The starting design was an antibody Fv modelled against a GNAT family N-acetyltransferase from Pseudoalteromonas. Effects on binding were inferred from computed structures of the complex, so neither structures nor outcomes were measured.

Target: MNITVRRAKLDELEWVNKQYERIGFRPSQSNREVIAIALLDGKKVVLGRLQRIDSSNAELGGMYVNEHFRGRKLAESIVRFLLKHTKQYEHLYCLPFSHLADFYQRFGFHLTTNQQIPKAIIEKHQWCNKTYEHETYLFELHLPT

Starting design: VH: QVQLVQSGAEVKKPGSSVKVSCKASGGDFDDYLVSWVRQAPGQGLEWMGSILSGGIYTNYAQKFQGRVTITADESTSTAYMELSSLRSEDTAVYYCARPLPEDSGHWGQGTLVTVSS VL: DIQMTQSPSSVSASVGDRVTITCRASQGIYEFLNWYQQKPGKAPKLLIYAASKLQSGVPSRFSGSGSGTDFTLTISSLQPEDFATYYCQQRARDGTFGQGTKVEIK

The two are predicted to dock like this:
Amino acid sequence: MNITVRRAKLDELEWVNKQYERIGFRPSQSNREVIAIALLDGKKVVLGRLQRIDSSNAELGGMYVNEHFRGRKLAESIVRFLLKHTKQYEHLYCLPFSHLADFYQRFGFHLTTNQQIPKAIIEKHQWCNKTYEHETYLFELHLPT
Amino acid sequence: QVQLVQSGAEVKKPGSSVKVSCKASGGDFDDYLVSWVRQAPGQGLEWMGSILSGGIYTNYAQKFQGRVTITADESTSTAYMELSSLRSEDTAVYYCARPLPEDSGHWGQGTLVTVSS
Amino acid sequence: DIQMTQSPSSVSASVGDRVTITCRASQGIYEFLNWYQQKPGKAPKLLIYAASKLQSGVPSRFSGSGSGTDFTLTISSLQPEDFATYYCQQRARDGTFGQGTKVEIK
């Protein structure tokens, strides 16, 4: 089994957004995001993304796992890859469903403070809780500068 | 099975520093959240800080911010906690721990640090 | 830091008694609360995680409940090996502990 994790190519964006549409996620834009793809024996099996919010803040999310290749290890490899692209940011946010929260806590994500959270994140968190059946949490990770 | 083995007991003078090590054996250190917790004689547990051993995350309790430094060395599977400007109140047993359930909540054996003149 | 207030500070009980320990967070922490048991000279042992989930190998007489700010550990029928000190820990941010509850023989 050969596992490779890399950044999505520009010509893969349509395929990426087809997957996100199927699961009800907002589409990705290549100019504001690092999109990671995990390949198992050359087949695209896991997605994740790091979305720029502003100069200091980004969101880690957009986790999609092909149902035939479900596994915590593949999802973890995507998170580790995305975390390598965070040097310019001071804060990361993620909006996990409540039943997935402990997965993100393994990477140091934790409950947010009530100060200086980007408005876009607050609004997305509210939107997620109106849109999805599962309760969505609001986590952050403070990055060393 | 991961085992956490800590460095031995130390006696320190006020104003000095101590560096306690925590070596993981039988496992990979790269993906582990390691926490440091201390317990003064007859007192409760006090969280000091945590590090993700891959190096991108550290978080310190406000009480210890500025005095504690937590680091990790992946090549030796070892985490370190260094506490500076020691006072007699810092006399305690210092534990390293992996508190996540999938790691069975492993704790090191503890390291007694005694601060006395 | 999120403050954790645990009560009572001690309880005197007999084998077979039902023991209830509470823990209150200074702000909402969802279900991110652990319970630990500690015996003298030993490192703490994880009993309950995510407020209510029993760690593998922990007897079913231990149970946890609560979410948000108010949490409870219950020992339904106290056994001789349960005389120990119990701690809550929030895992939502900064990892702070409650001050502990000592369960002693009456």

Numbering runs sequentially along each chain. Binder residues are marked VH or VL, and all others belong to the target.

VH lay against a helical region, where VH Asp31 formed a salt bridge with Arg80 and VH Glu102 formed others with Arg72 and Arg106. VH Leu52 rested on Phe107. VL covered the loop around Leu111 and the strand bearing Tyr137, to which VL Glu31 was hydrogen-bonded. Each mutant was built on the best design so far, called the template, and compared with it.

## Mutant 1: VL Tyr30Asn

VL Tyr30, in CDR-L1, lay against Leu111 and Tyr137. With asparagine in its place, predicted affinity was essentially neither gained nor lost, and the template was kept. The smaller residue reached only Leu111, which VL Phe32 now also touched. The contact between the two tyrosines was apparently dispensable or compensated.

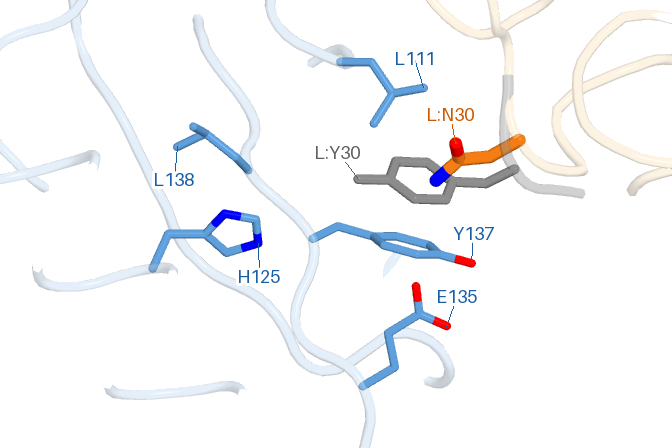
VL Tyr30Asn near target Leu111 and Tyr137, with the old side chain in gray, the new in orange and target residues in blue. Each close-up shows one of several predicted models, with close polar atoms joined by dashes; a bond that most other predictions lack is treated as absent in the text.

## Mutant 2: VH Tyr57Phe + VL Arg93Trp

VH Tyr57, in CDR-H2, contacted Gly108, His110 and Leu141. VL Arg93, in CDR-L3, packed and hydrogen-bonded with His110 and Leu111 and formed a salt bridge with Glu140. The double mutant performed far worse than the template in prediction and was discarded. No reliable binding pose emerged. The bulky indole may have been hard to fit beside the target loop, but the two substitutions could not be separated.

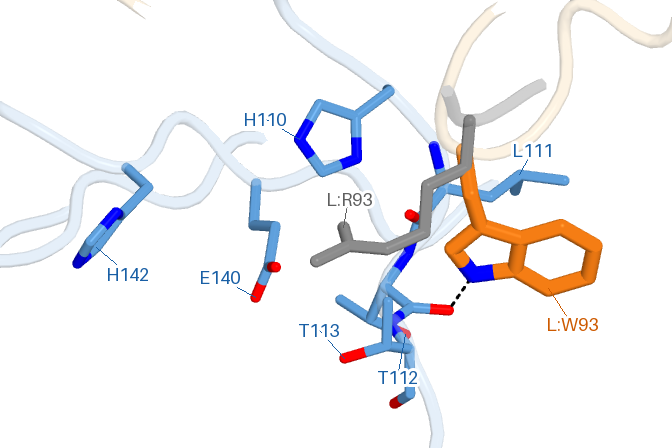
VL Arg93Trp beside target His110, Leu111 and Glu140.

## Mutant 3: VH Leu100Met + VL Ala92Gly

VH Leu100, in CDR-H3, touched only Arg106. VL Ala92, in CDR-L3, rested on Leu111 and shared a backbone hydrogen bond with it. The pair seemed to help predicted binding, and this mutant became the template.

VH Met100 extended across Asp102, Gln105 and Arg106, probably because an unbranched, flexible chain could follow the helix surface. VL Gly92 kept the backbone bond and gave up the packing, while VL Phe32 picked up Leu111. Either substitution could have contributed.

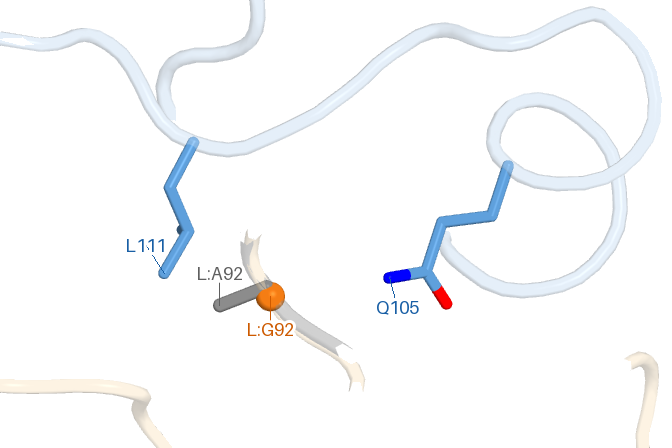
VL Ala92Gly with target Gln105 and Leu111.

## Mutant 4: VH Tyr57Phe + VL Arg91Phe

In the new template, VH Tyr57 packed only against Leu141, and VL Arg91 in CDR-L3 made a backbone hydrogen bond to Gln105. As a result of the two substitutions, predicted affinity was lost, and neither was retained. Yet VH Phe57 added Gly108, and VL Phe91 kept its hydrogen bond while also packing against Gln105. The contacts did not explain the decline.

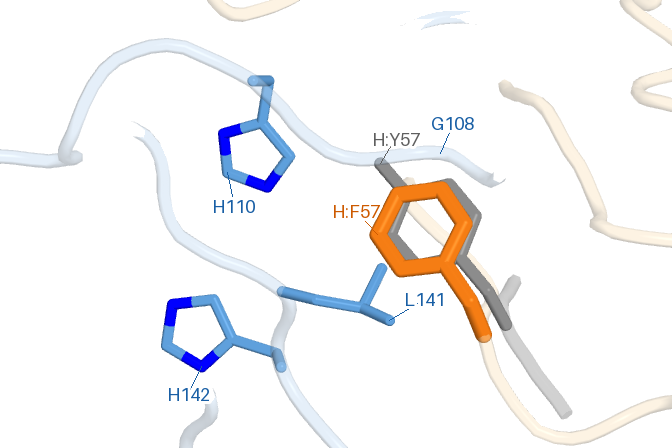
VH Tyr57Phe near target Gly108, His110 and Leu141.

## Mutant 5: VL Phe32His

VL Phe32, in CDR-L1, sat among Ala101 and Gln105 of a helix, Leu111 of the loop, and Tyr137 and Phe139 of a strand. The histidine variant fared far worse than the template in the model and was dropped. It could not be placed on the target with confidence. A smaller, more polar ring was presumably a poor match for this largely hydrophobic pocket.

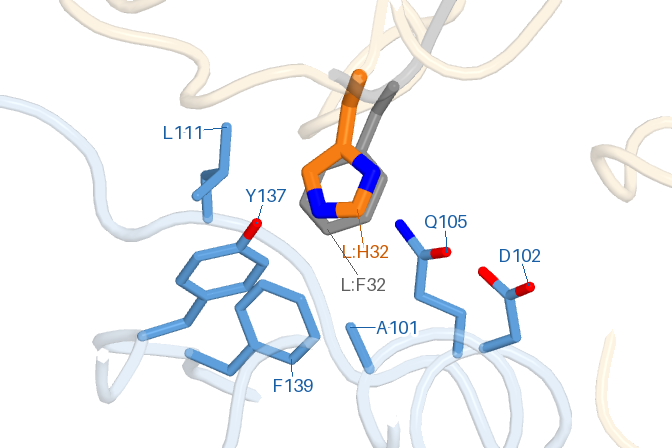
VL Phe32His among target Ala101, Gln105, Leu111, Tyr137 and Phe139.

## Mutant 6: VH Leu33Val + VH Gly55Phe

VH Leu33, in CDR-H1, only grazed Gln105, Arg106 and Gly108, and VH Gly55 in CDR-H2 had no consistent partner. The combination appeared to hurt predicted binding, so the template stood.

VH Val33 packed against Arg106 and formed a backbone hydrogen bond with it. VH Phe55 met Arg80, Leu83 and Lys84, and VH Tyr57 gained Leu143 and Pro144. These added contacts offered no explanation for the loss.

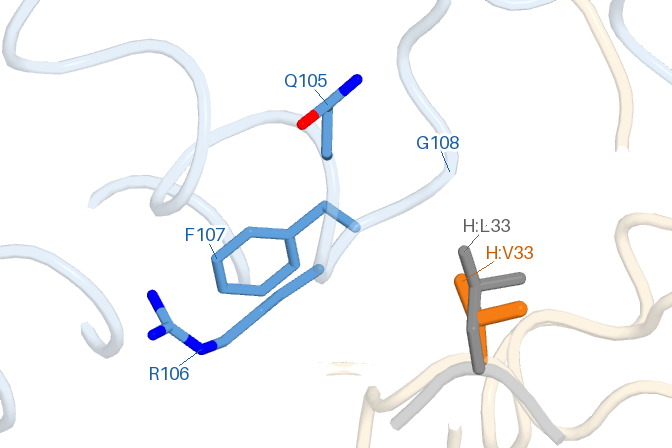
VH Leu33Val near target Gln105, Arg106 and Gly108.

## Mutant 7: VL Gly28Pro + VL Phe32Trp

VL Gly28, in CDR-L1, brushed Leu111, while VL Phe32 occupied the pocket between helix and strand. Predicted affinity fell sharply with these substitutions, and both were rejected. The model found no dependable pose. Tryptophan may have overfilled the pocket, or proline may have forbidden a loop conformation open to glycine.

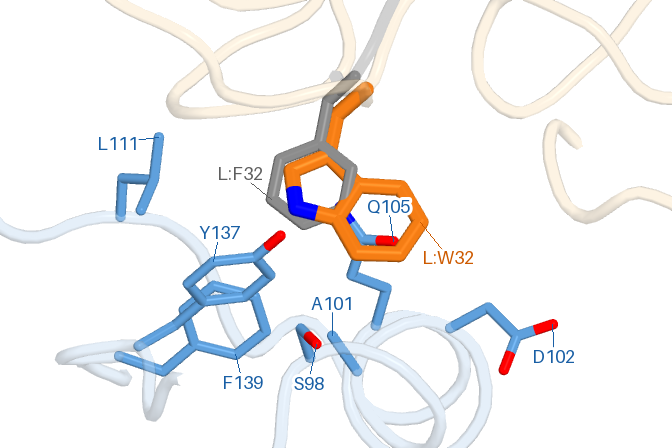
VL Phe32Trp among target Ala101, Gln105, Leu111, Tyr137 and Phe139.

## Mutant 8: VH Gly55Phe + VH Tyr57Ile

VH Gly55 made no lasting contact, and VH Tyr57 leaned on Leu141. Against the target, this mutant was predicted to perform better than the template, and it took over that role.

VH Phe55 again covered Arg80, Leu83 and Lys84, where a ring could lie on the leucine and the aliphatic stems of the basic residues. VH Ile57 held Leu141 with less bulk than tyrosine. Since VH Phe55 made the same contacts in mutant 6, its value may have depended on the accompanying substitution.

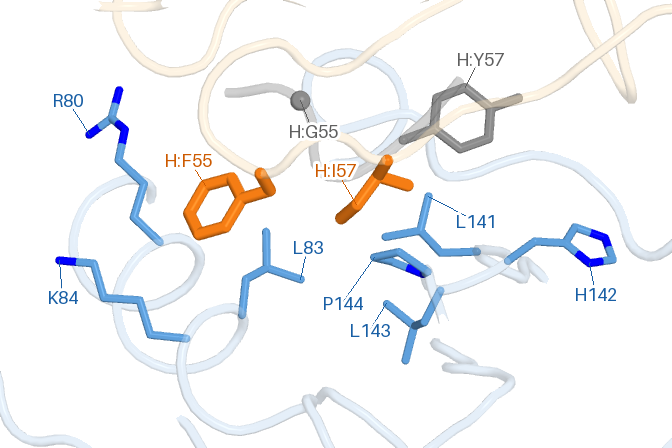
VH Tyr57Ile + VH Gly55Phe with target Arg80, Leu83, Lys84 and Leu141.

## Mutant 9: VH Phe55Val

VH Phe55 spanned Arg80, Leu83 and Lys84 on their helix. Changing it to valine seemed to weaken predicted binding, and phenylalanine stayed. Valine reached Leu83 alone. This single substitution suggested that hydrophobicity was not enough here, and that the side chain also needed the size to cover the flanking residues.

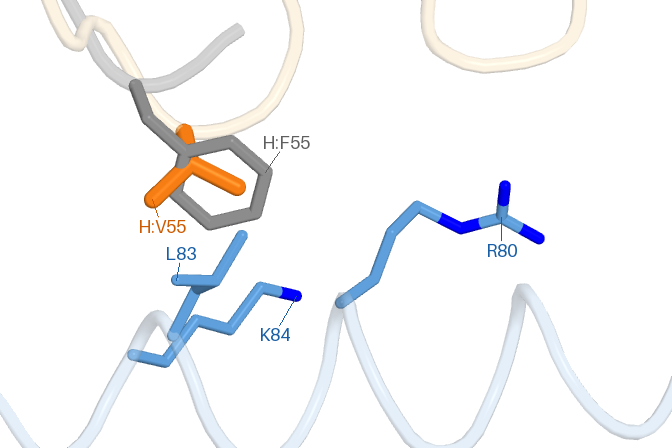
VH Phe55Val facing target Arg80, Leu83 and Lys84.

## Mutant 10: VL Arg93Tyr

By this stage VL Arg93 lay against Leu111 and Thr113, without its original polar bonds. As a result of the substitution, predicted affinity was gained, and the mutant became the template.

VL Tyr93 covered Leu111, Thr112 and Thr113, although a salt bridge between VH Asp103 and Arg106 disappeared. A flat ring with a polar tip plausibly suited this uncharged stretch of loop better than an unpaired arginine. Mutant 2 had carried the larger tryptophan here, but in another background and with a second substitution.

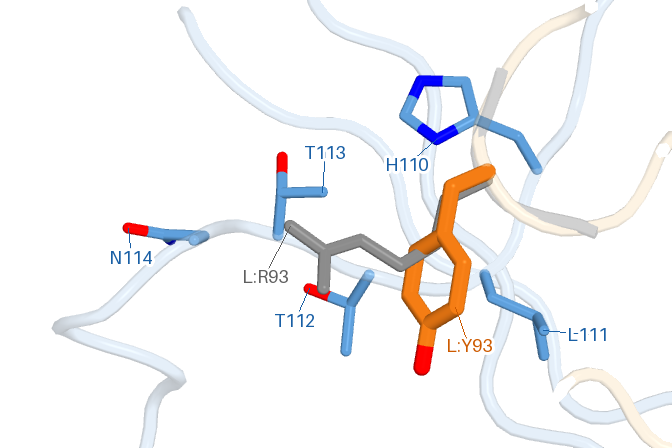
VL Arg93Tyr along target Leu111, Thr112 and Thr113.

## Mutant 11: VH Asn59Leu

VH Asn59, in CDR-H2, made only glancing contact with His110. The leucine variant performed about on par with the template in prediction and was not adopted. Leucine did pack against His110, but this small, probably peripheral contact seemed to be worth little.

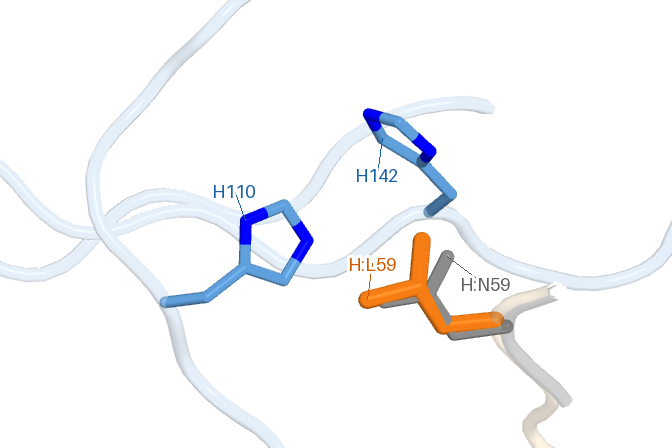
VH Asn59Leu near target His110 and His142.

## Mutant 12: VH Tyr32Gln

VH Tyr32, in CDR-H1, just reached Arg106. The change to glutamine seemed to do little to predicted binding, leaving the template in place. Glutamine had no stable contact with the target, which suggested that the ring had contributed little.

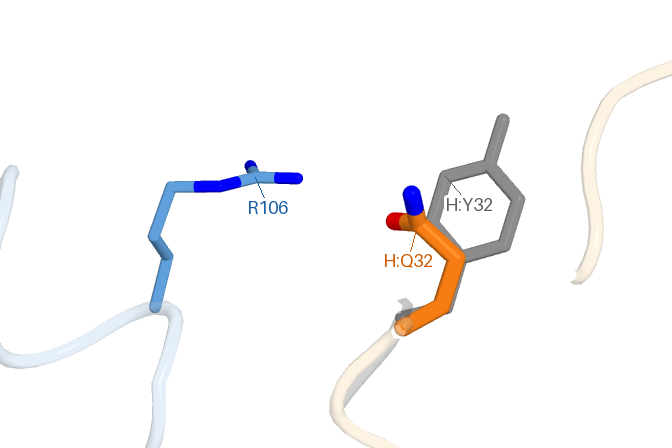
VH Tyr32Gln near target Arg106.

## Mutant 13: VH Asp31Glu + VL Phe32Tyr

VH Asp31, in CDR-H1, both packed against Arg80 and paired with its charge. VL Phe32 still touched Ala101, Gln105, Leu111, Tyr137 and Phe139. Together the substitutions cost predicted affinity, and they were set aside.

VH Glu31 kept the salt bridge but not the packing, and VL Tyr32 lost Ala101 and Leu111. VH Met100 also left Asp102, while VL Tyr93 gained a backbone hydrogen bond to His110. The added hydroxyl may have displaced the ring in its pocket, though the longer acid could share the blame.

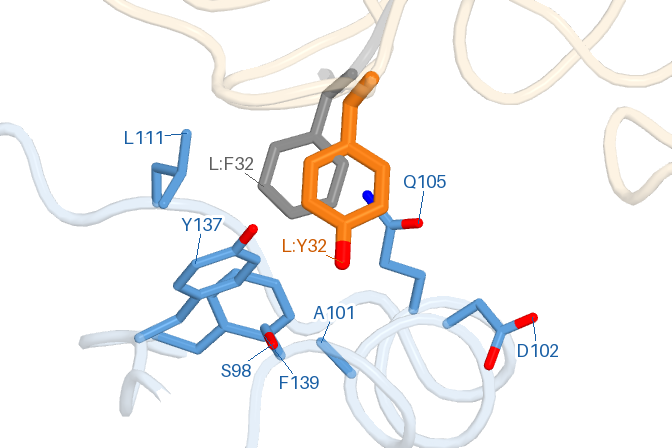
VL Phe32Tyr among target Ala101, Gln105, Leu111, Tyr137 and Phe139.

## Mutant 14: VH Leu33Tyr + VH Met100Leu

VH Leu33 now rested on Gly108, and VH Met100 lay across Asp102, Gln105 and Arg106. This mutant was predicted to perform worse than the template and was not carried forward. VH Tyr33 reached nothing beyond Gly108, and VH Leu100 retreated to Arg106 alone. That agreed with the reading of mutant 3, although neither comparison isolated methionine.

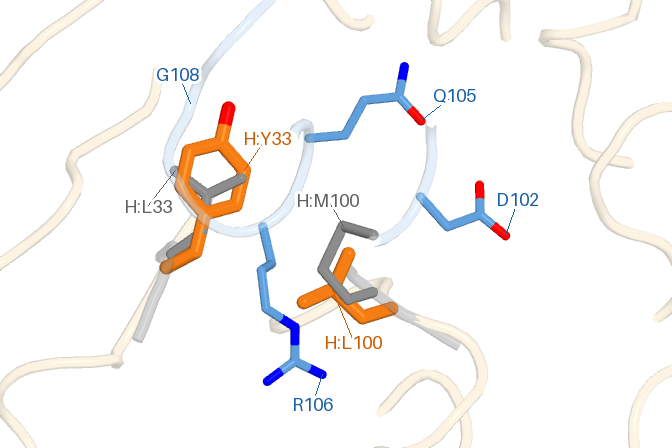
VH Met100Leu + VH Leu33Tyr with target Asp102, Gln105, Arg106 and Gly108.

## What the target favored

The best design was mutant 10, carrying VH Gly55Phe + VH Tyr57Ile + VH Leu100Met + VL Ala92Gly + VL Arg93Tyr. Its interface was modelled with confidence, and its predicted binding was far better than that of the starting design.

Final design: VH: QVQLVQSGAEVKKPGSSVKVSCKASGGDFDDYLVSWVRQAPGQGLEWMGSILSGFIITNYAQKFQGRVTITADESTSTAYMELSSLRSEDTAVYYCARPMPEDSGHWGQGTLVTVSS VL: DIQMTQSPSSVSASVGDRVTITCRASQGIYEFLNWYQQKPGKAPKLLIYAASKLQSGVPSRFSGSGSGTDFTLTISSLQPEDFATYYCQQRGYDGTFGQGTKVEIK

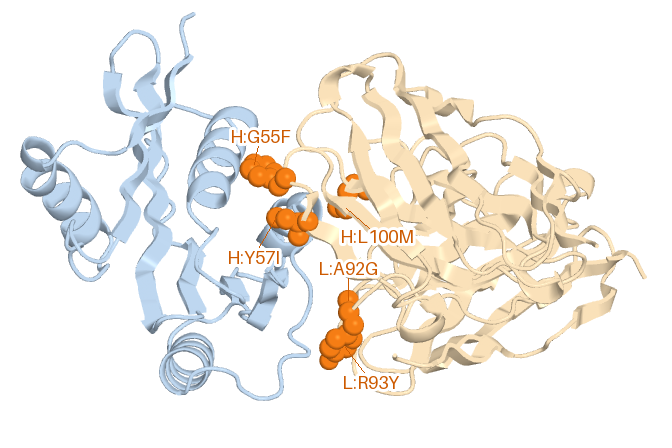
The final complex, with the target in pale blue, the binder in pale orange and the side chains that differ from the start as orange spheres.

The predictions favored phenylalanine at VL 32 in the pocket by Tyr137 and Phe139, a broad ring at VH 55 over Arg80, Leu83 and Lys84, and tyrosine at VL 93 along Leu111 to Thr113. With evidence only from paired substitutions, they also favored flexible methionine at VH 100 along the helix, compact isoleucine at VH 57 on Leu141, and glycine at VL 92.

Around this packing, the best model retained the acids VH Asp31 and VH Glu102 opposite Arg80 and Arg106, the bond from VL Glu31 to Tyr137, and backbone bonds from VL 91 and VL 92 to Gln105 and Leu111. VL 30, VH 32 and VH 59 tolerated the changes tried.

The predictions argued against shrinking VH 55 to valine and against altering the ring at VL 32, most clearly to histidine. Tryptophan at VL 32 or VL 93 and phenylalanine at VH 57 were suspect, though each was tried only alongside another substitution. Extra contacts alone were no assurance of better predicted binding.